# Changes to a minibinder against a DUF3368 domain-containing protein

The target is a DUF3368 domain-containing protein from Methanosarcinales.

Target sequence: MSGVVSNAGPLIALGKLNLLHLLEKLYHNVYISKTVYEEVIVNGIRFGCIDAFRARLLIGGIIIVKEATPVMASIFDVRIDEGEIETIELAIRIDADLVLIDDWHARIEARNQGLAVKGTLGVLHSAYKSDLINFKEFEDALREIAYRDDIWISEDLCTKVLDAASASRDSSTG

Starting binder sequence: RRRRFANEEEFEDYLSFFEAALANGESFEDVLQVAEEITEDEEEFEELLGGVRRFLRRLRRRR

Predicted structure:
């Protein structure tokens, strides 16, 4: 496995849910750009965010900071920001197996670059499929994400992912 | 020579779910995003989207 690269969104969300340990169990370690490190950890600690303190404990072990190669701006959608560009560039440079991104436009750009993409909900679904959490824990996490206004993942996406997983579960658990 | 989905029943359940969503007017983009979250790898993702695209062609056939 060449690695997993994460954008800020999934780290913040999993940090708020106190589920960052799932990243170790699923992926062993996760790479982040310096910009993502500054956004999530440096700025998050400055503002007293619990997710930042939780993520900081994993730096140098599960979460590894890497420099991204500069600029591919001529081929990126102008609607994605510098941190998202750096995440995609890092993922390309290390030939990552997966990139973790929640922002819709950044997810499209990553897929256009040939990268496999999941968001926070995909991490939770993978944890469920790997028996790291059971279905009730998965459902509770998705419902908490949908309810919280400080996790920027739409309620609609949470509902659709939960409904999809429920439909498959009911059929295959015969 | 890896199989696409490990469980054929799971594939059919996901495909049926997405077909119903599309028939109810949900966008292909929303289906794409959900498929990224629930599939385990690129082979599963590609197989599921292939089924979804075939269904969309059937819905659009009006001539």
């Amino acid at each position: 496995m060449s690695g997993v690269v994460s954008n800020a969104g999934p780290l913040i969300a999993l940090g708020k849910l106190n589920l960052l340990h799932l990243l170790e169990k699923l992926y062993h370690n996760v790479y982040i750009s310096k910009t993502v490190y500054e956004e999530v950890i440096v700025n998050g600690i400055r503002f007293g965010c619990i997710d930042a303190f939780r993520a900081r404990l994993l730096i140098g072990g599960i979460i590894i900071v890497k420099e991204a190669t500069p600029v591919m701006a001529s081929i990126f959608d102008v609607r994605i920001d510098e941190g998202e560009i750096e995440t995609i560039e890092l993922a390309i440079r290390i030939d990552a197996d997966l990139v973790l991104i929640d922002d819709w436009h950044a997810r499209i750009e990553a897929r256009n670059q040939g990268l496999a993409v999941k968001g926070t909900l995909g991490v939770l679904h993978s944890a469920y499929k790997s028996d790291l959490i059971n279905f009730k824990e998965f459902e509770d996490a998705l419902r908490e994400i949908a309810y919280r206004d400080d996790i920027w993942i739409s309620e609609d996406l949470c509902t659709k992912v939960l409904d999809a997983a429920s439909a498959s579960r009911d059929s295959s658990t015969g | 020579r890896r199989r696409r989905f490990a469980n054929e029943e799971e594939f059919e359940d996901y495909l049926s779910f997405f077909e119903a969503a599309l028939a109810n007017g949900e966008s292909f983009e929303d289906v794409l995003q959900v498929a990224e979250e629930i599939t385990e790898d690129e082979e599963e993702f590609e197989e599921l989207l292939g089924g979804v695209r075939r269904f969309l062609r059937r819905l659009r056939r009006r001539r």

All structures and binding effects described here are computed, not measured.

## The second helix and its neighbours on the first

The first variant combines Phe17Arg and Glu37Met, and it is a far poorer predicted binder than the starting design. In the starting binder, Phe17 on the first helix rests against target Asp163 and Ala164. Binder Glu37, on the second helix, forms a salt bridge with target Arg107 and hydrogen bonds to the backbone of Gly119 and Gly122, which methionine cannot reproduce. The variant cannot be placed reliably, so its contacts are unknown, and either change could be responsible. The starting design remains the current lead.

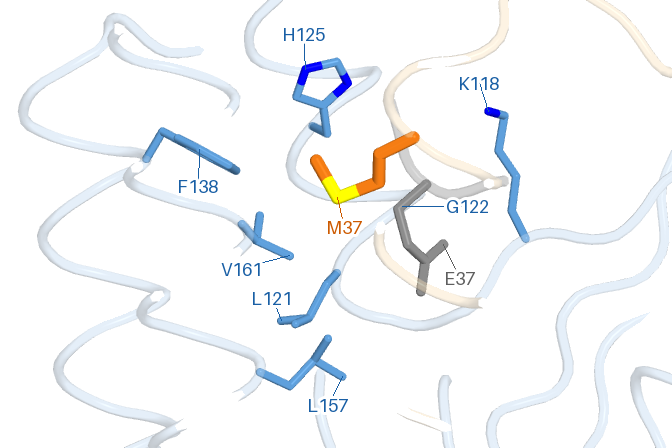
Glu37Met near target Lys118, Leu121, Gly122 and Val161, with the old side chain in gray, the new one in orange and target residues in blue. These views use one predicted model apiece and draw its polar contacts as dashes; some don't hold up in repeat predictions, and the text doesn't count them.

Tyr14Gln with Ile38Tyr is strongly disfavored by the calculation. In the current lead, binder Tyr14 lies against target Ser168, and binder Ile38 fits against target His125 and Ala164. No dependable binding geometry emerges for the variant. A tyrosine ring may be too large for the space that isoleucine occupies, although losing the ring at position 14 could also matter.

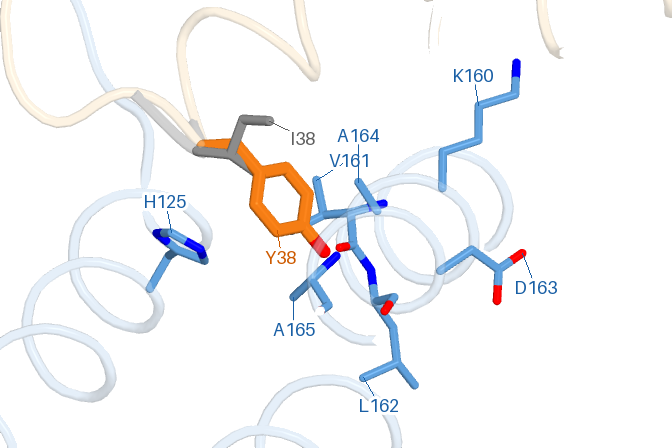
Ile38Tyr, overlaid on the earlier design's pose, near target His125, Val161 and Ala164.

Asp13Ala with Glu37Ala leaves predicted binding about the same, and neither change is kept. Binder Ala13 still touches target Ser168 but gives up the hydrogen bond to Ser171. Binder Ala37 loses the glutamate's whole polar network, retaining only contact with target Val161. Elsewhere, binder Glu29 and Glu40 gain hydrogen bonds to target Trp104 and Ser126, respectively, which may compensate. In this pairing, at least, the well-connected Glu37 is dispensable.

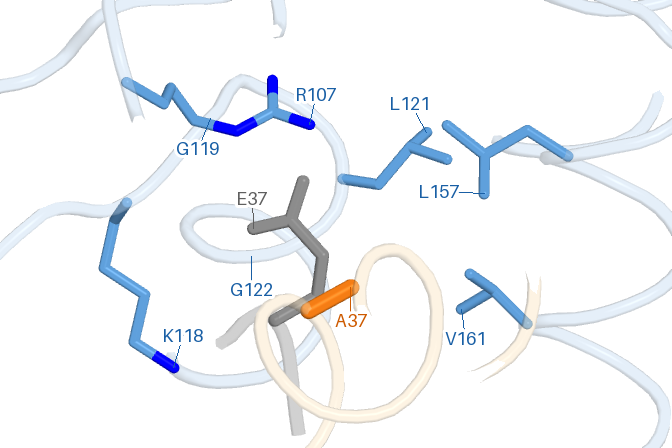
Glu37Ala among target Arg107, Gly119, Gly122 and Val161.

Asp30Leu, on its own, gives a better predicted binder. Binder Asp30, on the second helix, makes a salt bridge with target Lys160 but also sits close to the negative charge of target Asp156. Leucine gives up that bridge and settles against target Asp156, Leu157 and Lys160. Relief of repulsion and added nonpolar contact probably outweigh the lost ion pair, even though binder Glu26 now lies near target Asp156. This variant becomes the current lead.

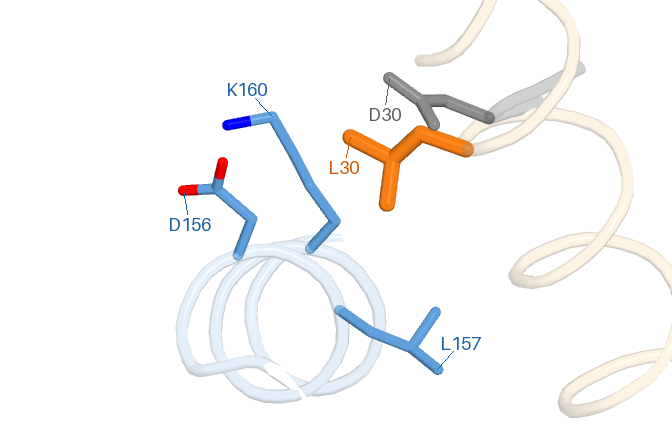
Asp30Leu beside target Asp156, Leu157 and Lys160.

With Ile38His, the design is a far poorer predicted binder. The binder's isoleucine offers a compact, nonpolar surface to target His125 and Ala164, and with histidine there the calculation finds no trustworthy arrangement of the complex. Because this change stands alone, it shows that position 38 is sensitive. A plausible reading, consistent with the earlier tyrosine, is that the site accommodates a ring with polar atoms badly.

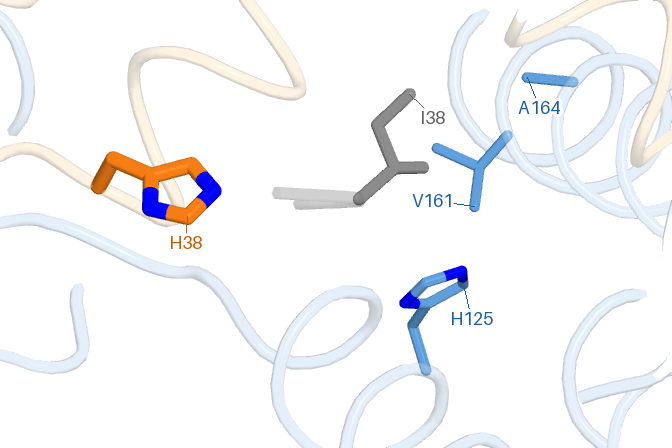
Ile38His, overlaid on the earlier design's pose, with target His125, Val161 and Ala164.

## The target's arginines and the binder's loops

The single change Glu36Val is disfavored by the calculation. Binder Glu36, on the second helix, forms salt bridges with target Arg107 and Arg111, touches Val117 and makes a backbone hydrogen bond to Lys118. Valine only grazes target Trp104, Arg107, Val117 and Lys118. It has neither the charge nor the reach to engage the arginine pair, which probably explains the result.

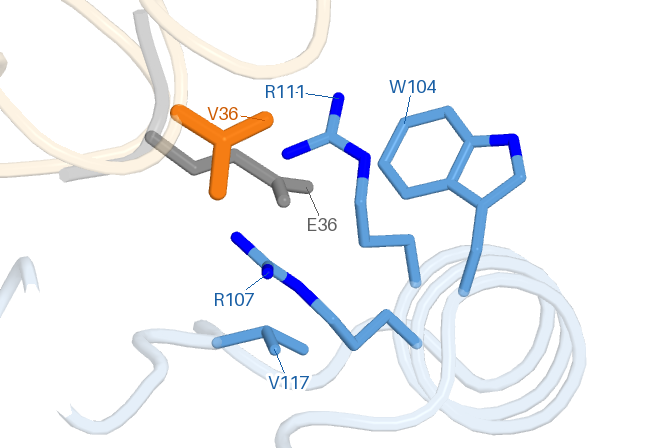
Glu36Val with target Trp104, Arg107, Arg111 and Val117.

Asn7Lys and Glu42Gln together make no appreciable difference to predicted binding, so the current lead stands. Binder Asn7, in a loop, only brushes target Ser172, and lysine finds no lasting partner. On the binder's third helix, Gln42 loses the glutamate's salt bridge to target Arg111 and makes slight contact with Leu115 and Ala116. That bridge seems expendable, perhaps because binder Glu36 already engages the same arginine.

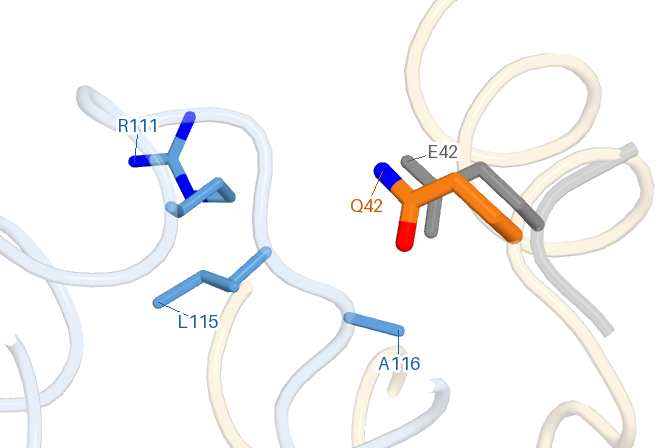
Glu42Gln near target Arg111, Leu115 and Ala116.

Arg4Gly with Glu26Ser is favored by the calculation, and both loop changes enter the current lead. Binder position 4 has no persistent target contact before or after. Binder Glu26 pairs with target Lys160 while lying close to Asp156, whereas serine is uncharged and only skims the lysine. Binder Gln33 also gains contact with target Arg107, including a backbone hydrogen bond. Removing another acid near target Asp156 echoes Asp30Leu, but its contribution cannot be separated from that of Arg4Gly.

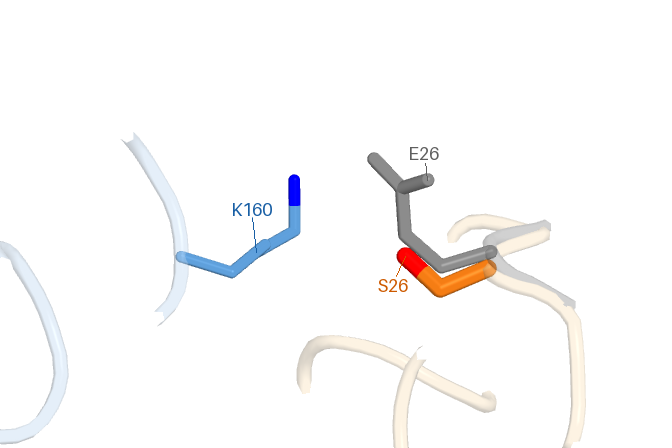
Glu26Ser beside target Lys160.

## Along the face of the second helix

Combining Glu37Arg and Ile38Tyr produces a far poorer predicted binder. In the current lead, binder Glu37 pairs with target Arg107, though it also lies near Asp102, and binder Ile38 meets target His125 and Ala164. The variant has no reliably modelled position on the target. It reverses a charge next to Arg107 and enlarges adjacent side chains, so repulsion and crowding are both plausible.

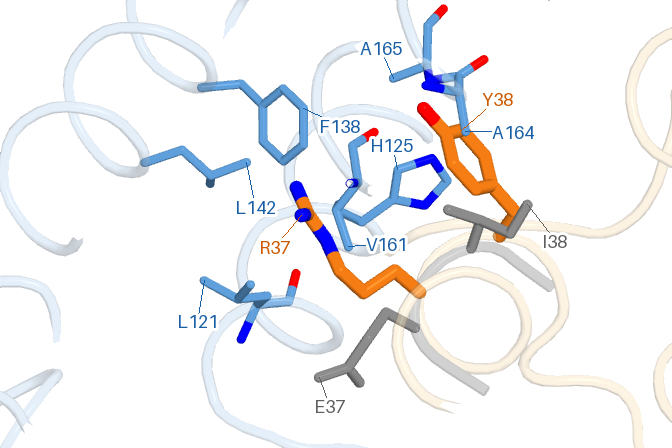
Glu37Arg and Ile38Tyr, overlaid on the earlier design's pose, near target Leu121, His125, Val161 and Ala164.

The calculation disfavors Leu30Val with Leu32Ala. Binder Leu30 spans target Asp156, Leu157 and Lys160, but the shorter valine reaches only Lys160. Binder Leu32 has a glancing contact with target Ile108 that alanine loses, and binder Gln33 lets go of target Arg107. This suggests that reach matters at position 30 as well as neutrality, although trimming Leu32 might also affect the binder's own fold.

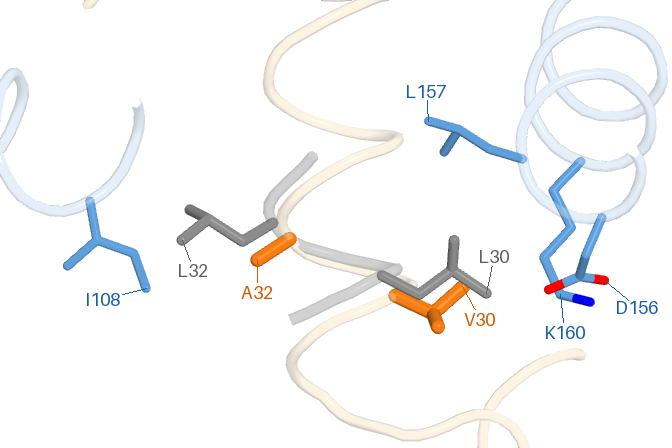
Leu30Val and Leu32Ala with target Ile108, Asp156, Leu157 and Lys160.

The variant carrying Asp13Phe and Ile38Val is a poorer predicted binder. Binder position 13 exchanges its hydrogen bond to target Ser171 for contact with Ala167 and Ser168. Binder Val38 still meets target His125 but no longer reaches Ala164. Valine may underfill a site that suits isoleucine, though the new phenylalanine could equally carry part of the cost.

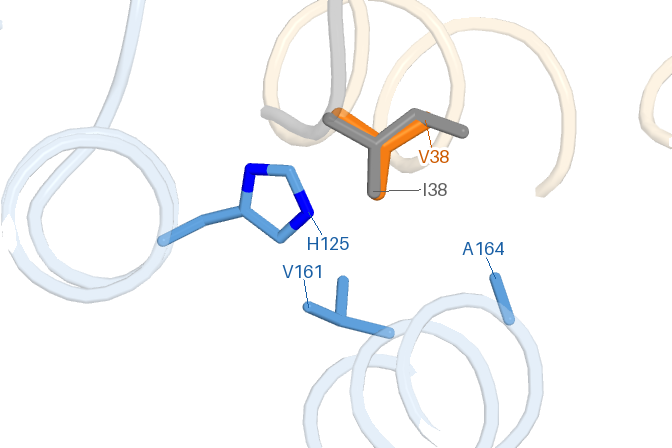
Ile38Val beside target His125, Val161 and Ala164.

Tyr14Phe with Glu37Ala is disfavored by the calculation. Binder Phe14 preserves the tyrosine's contacts with target Ala164 and Ser168. Binder Ala37 keeps its backbone hydrogen bond to target Lys118 and touches Leu121 and Val161, but loses the Arg107 salt bridge and the bonds to the glycines. Binder Gln33 also disengages from target Arg107. These losses look like an explanation, yet Glu37Ala is tolerated alongside Asp13Ala in the starting design, so the surrounding sequence or the missing tyrosine hydroxyl may matter.

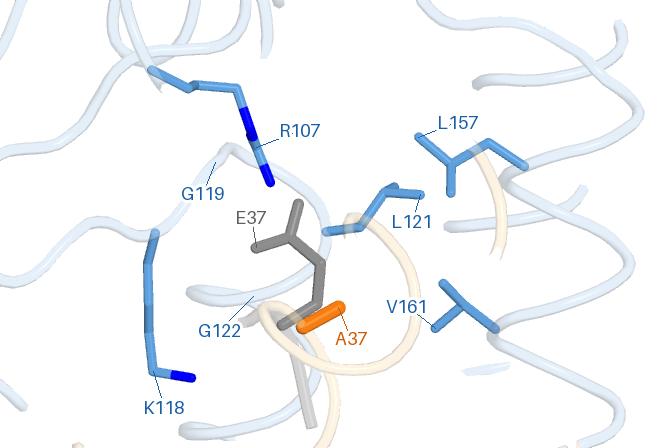
Glu37Ala with target Arg107, Lys118, Leu121 and Val161.

## The first helix and the acidic end of the second

Asp13Ala together with Ala21Glu makes a better predicted binder, and both changes are carried forward. On the binder's first helix, Ala13 loses the hydrogen bond to target Ser171 and is left with only light contacts. Binder Ala21 hardly reaches target Lys160, whereas glutamate lies against it and forms a salt bridge. The lysine thus regains an acidic partner, with no close approach to target Asp156 apparent. That is an attractive explanation, but Ala21Glu is not tested alone.

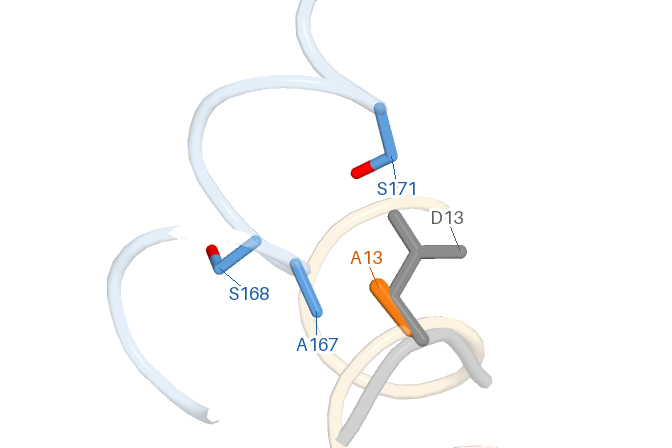
Asp13Ala near target Ala167, Ser168 and Ser171.

Tyr14Ser with Glu37Ala is a far poorer predicted binder than this new current lead. Binder Tyr14 covers target Ala164 and Ser168, while serine scarcely reaches Ser168. Binder Ala37 retains contact with target Leu121 and Val161 but none of the glutamate's polar bonds. The drop is larger than with phenylalanine at position 14, suggesting that the ring is useful, although the two variants start from different designs.

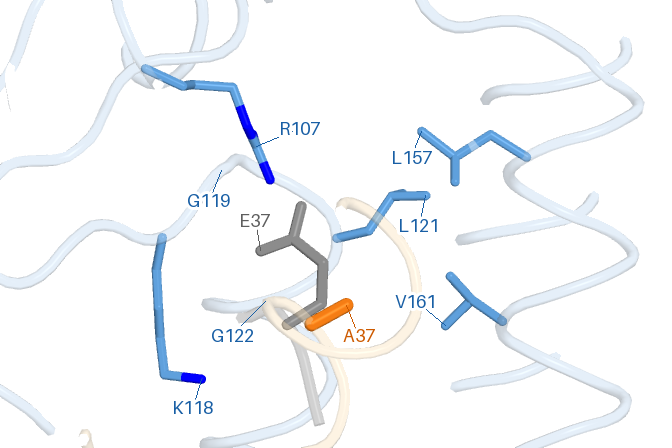
Glu37Ala near target Arg107, Gly119, Leu121 and Val161.

Pairing Phe17Met with Glu36Ser is strongly disfavored by the calculation. Binder Met17 touches target Asp163 and Ala164, as phenylalanine does. Binder Ser36 offers a hydrogen bond to target Arg107 in place of the salt bridges to Arg107 and Arg111, and neighbouring binder Glu37 loses its backbone bond to target Lys118. The lost charge fits the Glu36Val result, but methionine may also be an imperfect substitute for a flat ring despite having the same neighbours.

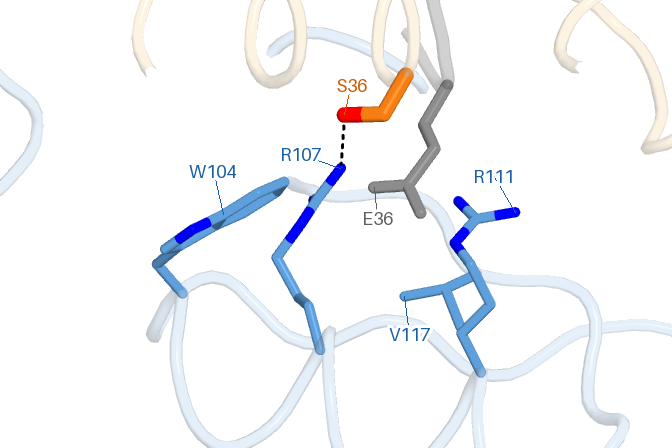
Glu36Ser with target Trp104, Arg107, Arg111 and Val117.

Tyr14Asp and Glu37Asp together yield a poorer predicted binder. Binder Asp14 makes only marginal contact with target Ala164 and Ser168, where the tyrosine sits closely. Binder Asp37 preserves the salt bridge to target Arg107 and the hydrogen bonds to Lys118 and Gly119, but loses the bond to Gly122 and the contact with Val161. The shorter acid seems to do only part of the glutamate's job, and the missing ring may contribute as well.

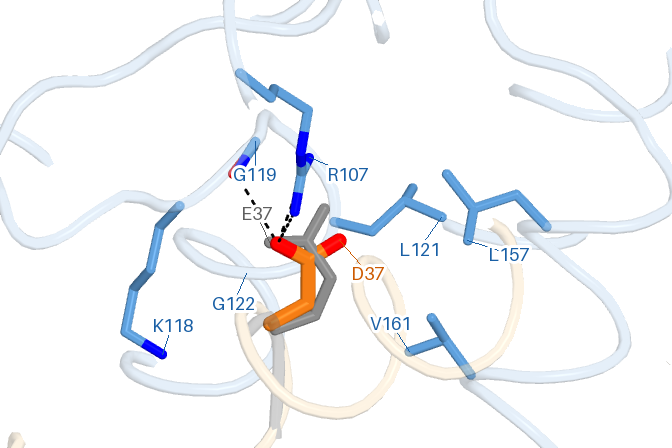
Glu37Asp among target Arg107, Gly119, Gly122 and Val161.

## The rim and the target's basic residues

Glu9Val is essentially neutral in the calculation and is not adopted. Binder Glu9, early in the first helix, only brushes target Ser171, and valine sits more closely against it. A small nonpolar contact with a serine near the end of the target chain probably buries too little surface to matter.

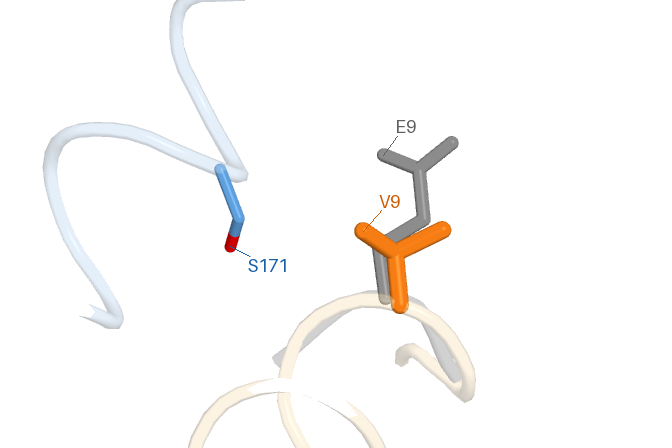
Glu9Val beside target Ser171.

With Phe17Asn and Glu40His, the design becomes a far poorer predicted binder. In the current lead, binder Phe17 rests on target Asp163 and Ala164, and the binder's loop residue Glu40 lies against target Lys129. The variant's placement is too uncertain to assign new contacts. Every variant that replaces Phe17 fares much worse, which points to a role for the ring, but each also carries another change.

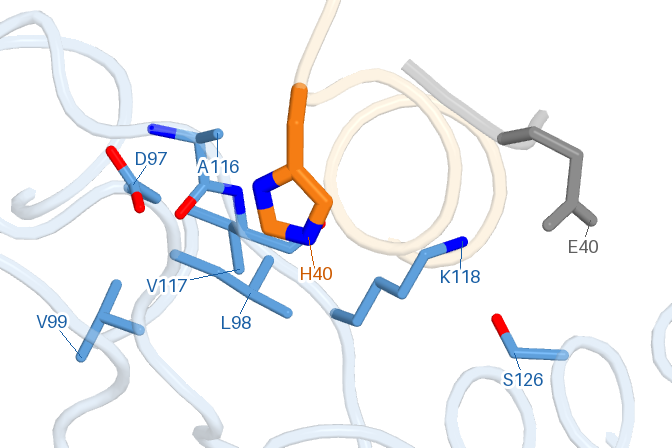
Glu40His, overlaid on the earlier design's pose, near target Ala116, Val117, Lys118 and Ser126.

Gln33His with Glu36Lys is disfavored by the calculation. Binder His33 keeps contact with target Leu157 and hydrogen bonds to Arg107, but loses the glutamine's contact with Trp104. Binder Lys36 retains the backbone bond to target Lys118, yet forfeits the arginine salt bridges and places a positive charge beside Arg111. A new bridge from binder Glu46 to that arginine may soften the cost. The outcome fits a preference for an acid at position 36, without excluding an effect of His33.

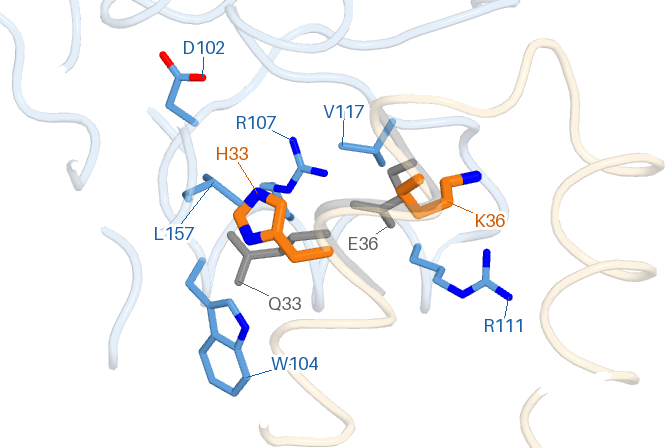
Glu36Lys and Gln33His with target Trp104, Arg107, Arg111 and Leu157.

## The interface as a whole

The best design carries Arg4Gly, Asp13Ala, Ala21Glu, Glu26Ser and Asp30Leu. It is a far better predicted binder than the starting design, and its interface is modelled with confidence.

Final binder sequence: RRRGFANEEEFEAYLSFFEAELANGSSFELVLQVAEEITEDEEEFEELLGGVRRFLRRLRRRR

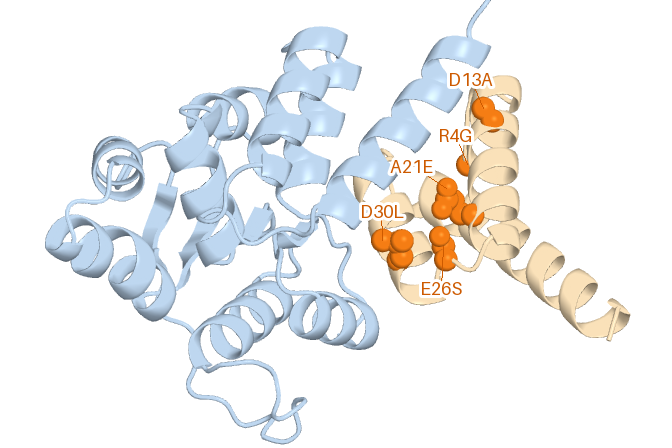
The whole final complex, with the target in pale blue, the binder in pale orange and the side chains that differ from the start as orange spheres.

The predictions favor a binder whose second helix carries most of the interface. The clearest evidence, from single changes, supports leucine at position 30 against target Leu157 and Lys160, glutamate at 36 facing target Arg107 and Arg111, and isoleucine at 38 against target His125. Glutamate is also the safest choice at binder position 37, where it reaches target Arg107 and the backbone of Gly119 and Gly122, although alanine is tolerated in one pairing.

On the binder's first helix, the evidence comes from paired changes and is less direct. It favors aromatic rings at positions 14 and 17, over the target helix around Ala164, and a glutamate at 21 to meet target Lys160. Binder positions 7, 9 and 42 accept the replacements tried, and position 13 does not appear to need its hydrogen bond.

The predictions argue against acids close to target Asp156, even when they also pair with Lys160. They likewise argue against a neutral or positive residue at binder position 36, a bulky polar ring at 38 and, more tentatively, shortening the aliphatic side chains at 30 and 38.